# Shaping a minibinder against UPF0251 protein US69_C0009G0017

The target is UPF0251 protein US69_C0009G0017, from Bacteria candidate phyla.

Target sequence: MVRPKKPRIMQGCPQAVFFKPQGIPLRLLEEITILPDEFEAIRLYDVLEYDQKQAAATMNISQPTFARLIQRAHQKVGAALILGKAIKIEQTLE

Starting binder sequence: MSSRKMEFEVYMEGFEGMSREMRIETMKDLIKVVLLHMGVSKEVIEEMLKEVEKLLKKSPAIVFTVELEEDGSFKLSPRLADQ

The predicted pose of the binder on its target:
């Protein structure tokens, strides 16, 4: 893990989007991290309204793998909302 | 009869070197996903996202208020962060 790759160079300019309750500093909130593939799954399915077959094909993964990704992503978003946690979206620039 | 009002902050850290367009799109997508999970209709969300885009061209952070009205509908009010 010493040799830099695309993620290493991107960590030299790390980027994260946060969605959190107003009025509480981030350091006092628990965080739920949505990984890049989880966020892409949400975007394809919820934002672009692809069905699971189209979304899986777009991501070059199997439909069962997509179903697990989207279920996990939805569980994370729901948990953050109910428990008042910060949502952190990690970005991957490729 | 307390206000059924929630306020959220959405912002990006480490956005140096990221295009403004990519930042805005990522933030809009996140806001939409979260609001969909709260049960807000996509028509209401899309209308608010037009205003959100204008605000994000001016600032890397916004705040928005989500109000649950007495009839069960949602009212969304985005604004620039006051901090």

All structures are computed, and each outcome comes from comparing predicted interfaces rather than from a measurement.

## The strand pairing and the helix beside it

After the binder edits E9->D and Y11->V, predicted affinity for the target is lower. Both positions keep their backbone hydrogen bonds, to target K20 and F18 respectively. However, the shorter D9 gives up the salt bridge with target K20 and meets target Q22 instead, while V11 no longer reaches that lysine. Side-chain reach probably matters here, though either edit could be responsible. The starting design remains the baseline, the best design so far.

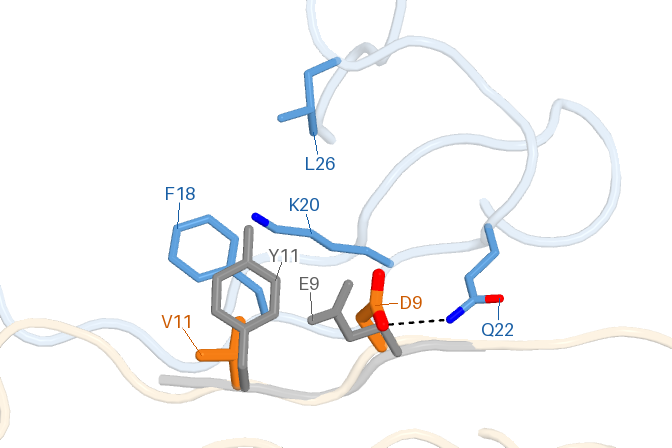
E9->D and Y11->V beside target F18, K20, Q22 and L26, with old side chains gray, new ones orange and target residues blue. The close-ups each come from a single predicted structure, whose polar contacts are dashed; the text follows the consensus of the predictions, so the two can differ.

Note that Y11->N with H37->I is expected to weaken the complex. On the binder's first helix, I37 still rests against target H74 and V77. The small, polar N11 holds target F18 but loses K20, and nearby binder E13 loses its backbone bond to target A16 and its contact with F18. This suggests a loosened strand pairing, although H37->I may contribute. Neither edit is kept.

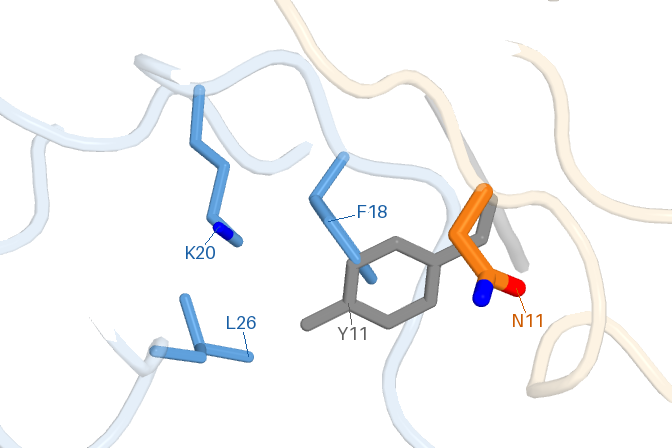
Y11->N beside target F18, K20 and L26.

The predicted outcome of E7->Q with F8->H is a less stable complex. Binder Q7 retains the backbone bond to target Q22 but no longer packs against it, while H8 touches target F19 and K20. Histidine is more polar than phenylalanine and may be a poorer partner for the F19 ring. The baseline stands.

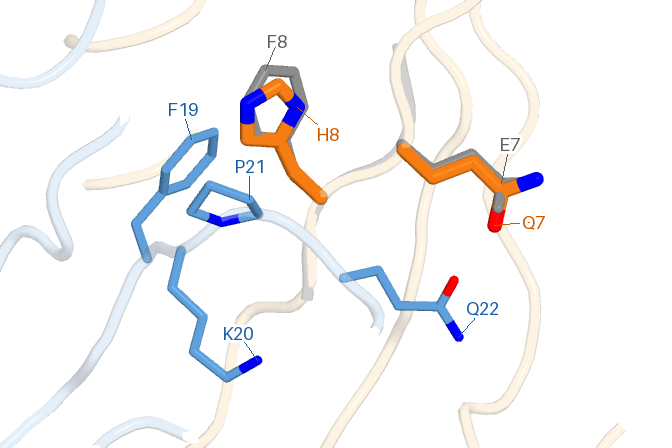
E7->Q and F8->H beside target F19, K20, P21 and Q22.

Once M38->V and V63->L are made, binding is expected to decrease relative to the baseline. Binder M38 reaches target L81, whereas the shorter valine only grazes it. L63 keeps the contact with target Q22, although binder E7 stops packing there. Lost hydrophobic contact at L81 is a plausible cause, and the variant is dropped.

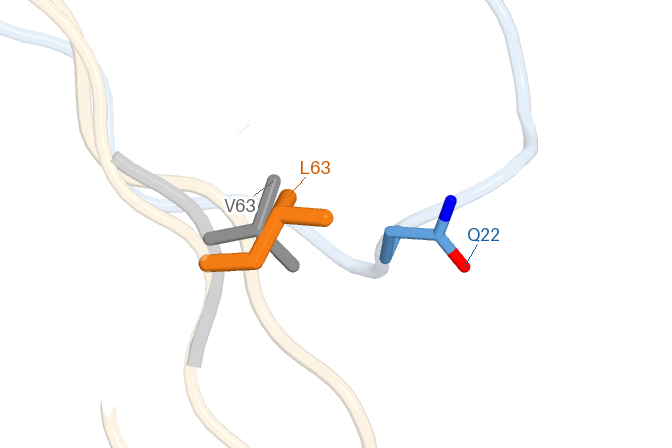
V63->L beside target Q22.

Under E7->K and L30->V, modelled binding is worse. K7 preserves the contacts with target Q22. Binder V30 keeps target I89 but trades F19 for V17 and F39, and binder M27 loses target V17. Leucine's extra length may be what lets this part of the helix reach F19. Both edits are discarded.

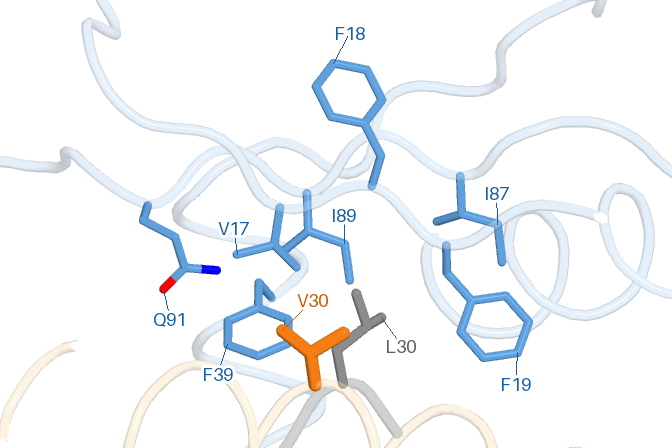
L30->V among target V17, F19, F39 and I89.

After Y11->F and M22->R, predicted affinity is higher. F11 keeps the tyrosine's contacts with target F18 and K20 and adds L26, a nonpolar neighbor that may suit a ring without a hydroxyl. Binder M22 has no lasting target contact, while R22 just reaches target Q91 and E94. The credit cannot be divided, and both edits enter the baseline.

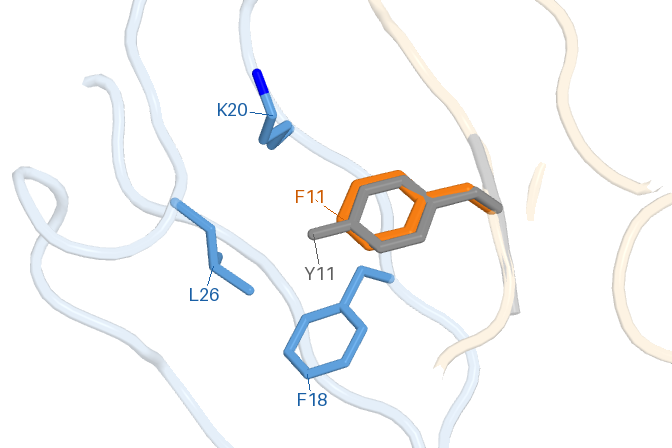
Y11->F beside target F18, K20 and L26.

E13->P with V34->Y is expected to weaken the complex greatly. Proline has no backbone amide hydrogen, and the bond from binder position 13 to target A16 disappears. Y34 adds target V77 and I87 to the valine's partners, F19 and L81, but so large a ring may crowd the site. Touching more residues need not mean fitting better. The baseline is unchanged.

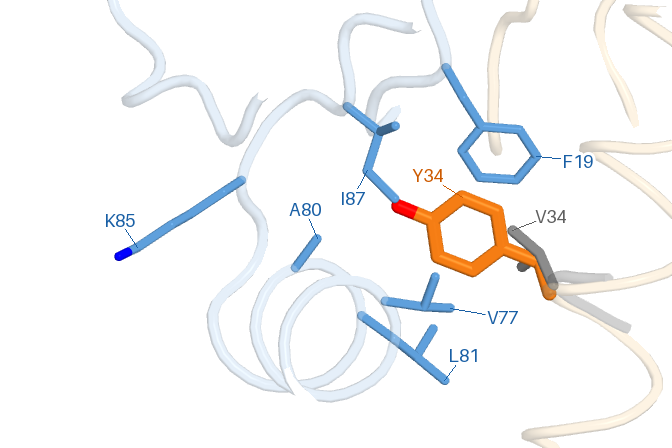
V34->Y among target F19, V77, L81 and I87.

The computed outcome of F11->V with V34->S is a destabilized complex. V11 keeps its backbone bond but loses the ring's packing against target F18, K20 and L26. The small, polar S34 retains target F19 and loses L81. Both edits remove hydrophobic surface, which probably explains the decline, and neither is kept.

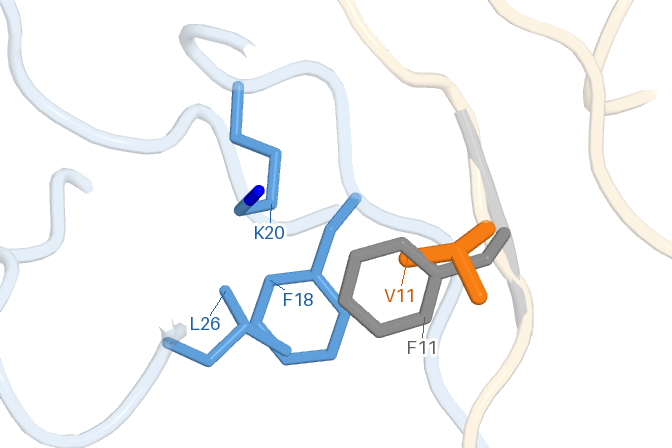
F11->V beside target F18, K20 and L26.

## The binder's loop and its flanking strand and helix

With F15->L in place, binding is expected to stay level with the baseline. Binder F15 lies against target G12 and C13 and makes a backbone hydrogen bond to Q15. L15 has no steady partner, but binder E16 picks up a backbone bond to target Q15. The loop's contacts therefore seem replaceable. The baseline keeps F15.

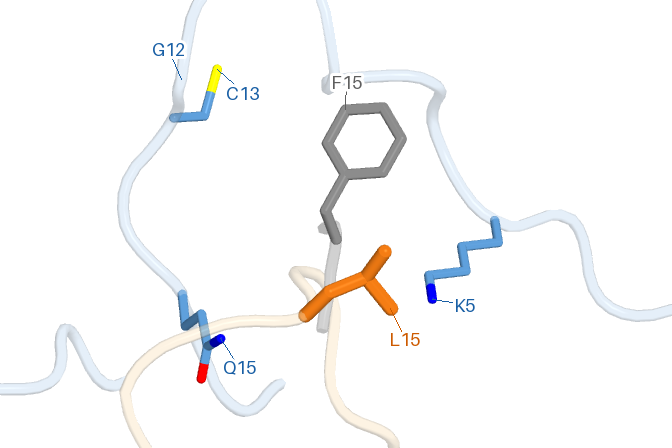
F15->L near target G12, C13 and Q15.

Under G14->E and D29->R, predicted binding is far worse. In the baseline, binder G14 skims target P14 and Q15, and D29 sits against target F39, R43 and V47. The variant cannot be placed reliably on the target, so its contacts are unknown. Arginine might crowd or repel target R43, or the loop might need glycine's flexibility. Both edits are dropped.

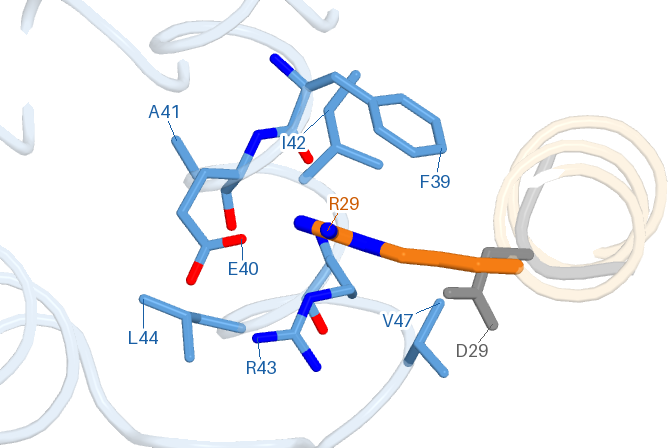
D29->R, laid onto the earlier design's pose, near target F39, R43 and V47.

After E13->L and R79->L, predicted affinity is much lower. L13 preserves the backbone bond to target A16 and the packing against F18, while binder position 79 loses only a marginal contact with target Q22. Binder M12 and F15 also lose contact with target Q15, but these modest changes do not explain so large a drop. The baseline stays.

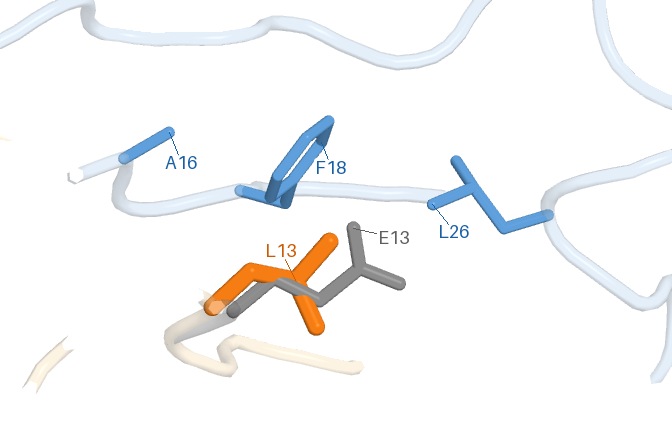
E13->L beside target A16, F18 and L26.

Note that E13->V with V34->F is expected to weaken the complex severely. V13 keeps the glutamate's contacts, while F34 retains target F19, gains V77 and I87, and loses L81. Crowding at binder position 34 is again plausible. Yet every variant replacing E13 fares far worse, so the glutamate may matter in a way its contacts do not reveal. Neither edit carries forward.

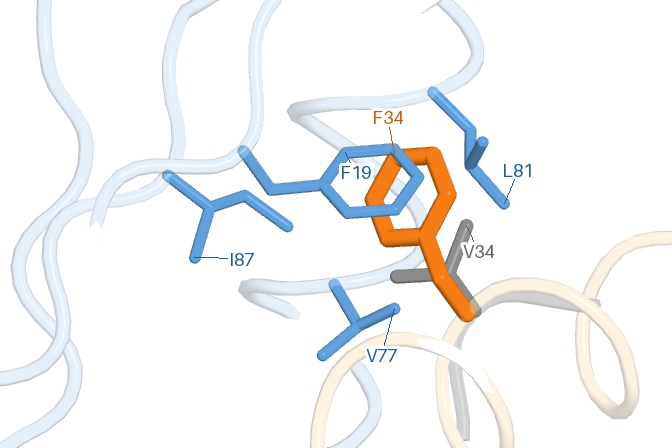
V34->F among target F19, V77, L81 and I87.

As modelled, G17->R leaves the complex about as stable as before. Binder G17 only brushes target Q15, whereas R17 packs against it and forms a backbone hydrogen bond. The added contact brings no clear benefit, perhaps because ordering a flexible loop has its own cost. G17 stays.

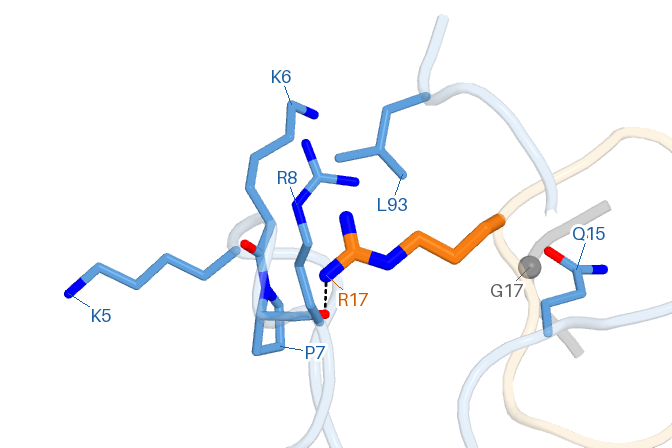
G17->R near target K5, R8, Q15 and L93.

## The helices near target D46, V47 and E49

Once L36->V is made, binding is expected to fall below the baseline. Binder L36 leans on target D46, while the shorter valine makes no steady target contact. Lost reach is a likely reason, and valine's weaker preference for helices may add to it. L36 is retained.

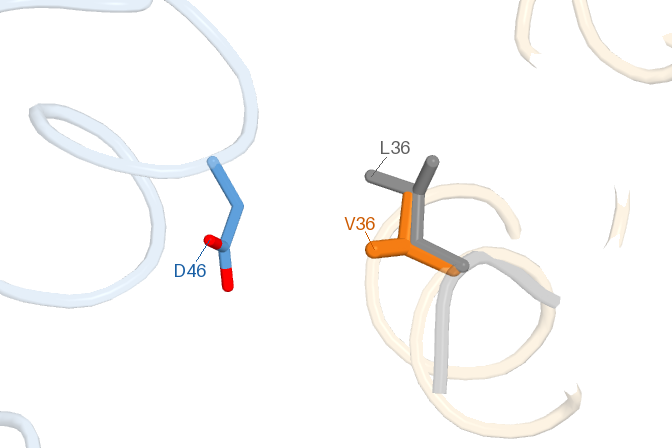
L36->V beside target D46.

Under K32->F and K42->R, predicted binding is better. F32 rests on target V47 as the lysine does, but offers a nonpolar ring. On the binder's second helix, R42 keeps the salt bridge with target E49, packs against it, and adds hydrogen bonds to the backbone of target D46 and V47. Arginine's broad guanidinium group can serve several acceptors at once, which may explain the gain, although neither edit is tested alone. Both join the baseline.

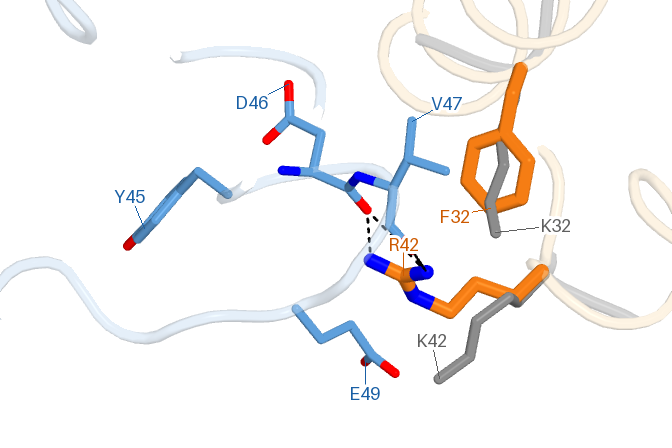
K32->F and K42->R beside target Y45, D46, V47 and E49.

## The loop and strand end near target Q15

After M12->P and E16->G, predicted affinity is about the same. In this baseline, binder M12 only grazes target Q15, A16 and V17, and proline still grazes the latter two. Binder position 16 stays in faint contact with target Q15. Such peripheral side chains apparently have little to lose. The edits are not adopted.

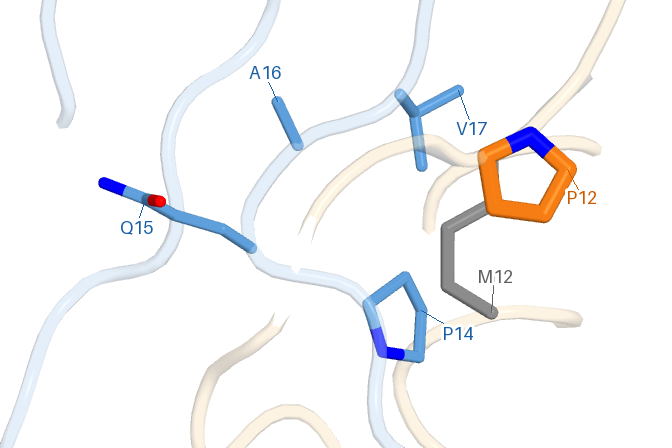
M12->P beside target P14, Q15, A16 and V17.

Made on the current baseline, F15->L is expected to leave the complex essentially unchanged in strength. The backbone bond to target Q15 gives way to packing against target M10, while binder M18 gains contact with Q15. Again the loop seems to exchange partners at little cost, and F15 remains.

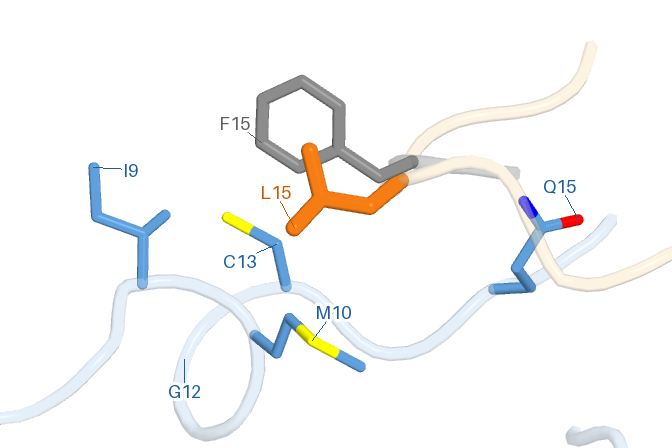
F15->L near target M10, G12, C13 and Q15.

## The helix face over target F39, R43 and V47

The predicted outcome of D29->T is a more stable complex. Threonine touches target F39 and R43 just as aspartate does. Elsewhere, binder T26 gains target I89, binder H37 gains a hydrogen bond to the backbone of target H74, and binder L30 loses target F39. A compact, uncharged side chain may sit more comfortably against the F39 ring and let the helix settle. This lone edit earns the credit and enters the baseline.

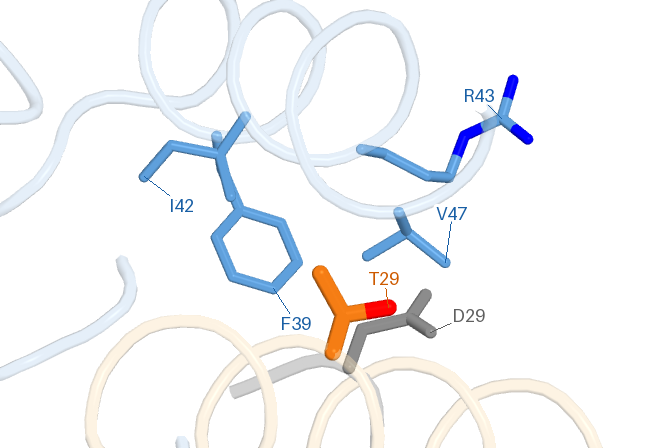
D29->T beside target F39, I42, R43 and V47.

Once E16->D and F32->I are made, binding is expected to remain level with the baseline. D16 loses the backbone bond to target Q15, I32 still covers target V47, and binder L36 slips off target D46. An aromatic ring thus seems unnecessary at binder position 32. The baseline is kept.

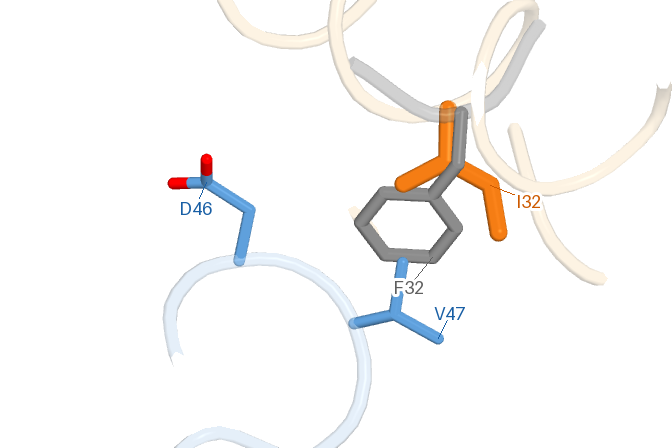
F32->I beside target D46 and V47.

## The whole interface

The best design carries Y11->F, M22->R, D29->T, K32->F and K42->R. It is predicted to bind far better than the starting design, and its interface is modelled with confidence.

Final binder sequence: MSSRKMEFEVFMEGFEGMSRERRIETMKTLIFVVLLHMGVSREVIEEMLKEVEKLLKKSPAIVFTVELEEDGSFKLSPRLADQ

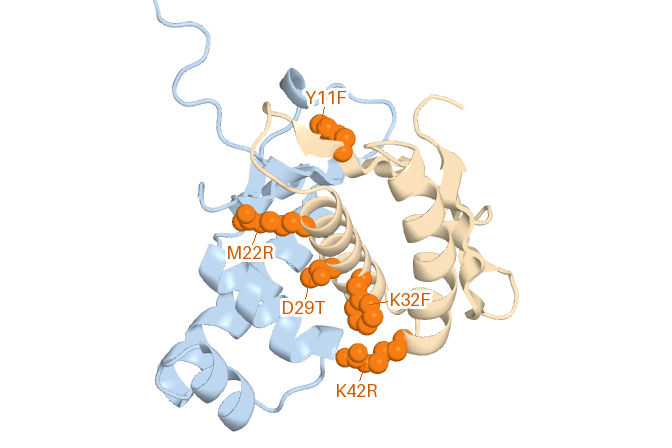
The final complex, with the target pale blue, the binder pale orange and side chains that differ from the start as orange spheres.

The predictions favor a binder strand whose positions 7, 9, 11 and 13 pair with the backbone of target Q22, K20, F18 and A16. Along it, they prefer phenylalanine at 8 against target F19, a glutamate at 9 long enough to reach K20, an aromatic ring at 11, and glutamate at 13.

On the binder's helices, they favor medium-sized hydrophobic residues, L30, V34 and M38, over target F19, L81 and I89. They also favor a small, neutral T29 against target F39 and R43, a nonpolar residue at 32 on V47, leucine at 36 to reach D46, and arginine at 42 for E49 and the nearby backbone. In the final model, binder R22 adds a salt bridge with target E94, and H37 holds target H74 and V77. Loop positions 15 to 17 tolerate the edits tried but yield no gain.

The predictions argue against shortening binder positions 9, 11, 30, 36 or 38, replacing E13, placing a large ring or serine at 34, and combining glutamate at 14 with arginine at 29. Of these preferences, only those at 29 and 36 have support from single edits, and the rest are inferred from pairs.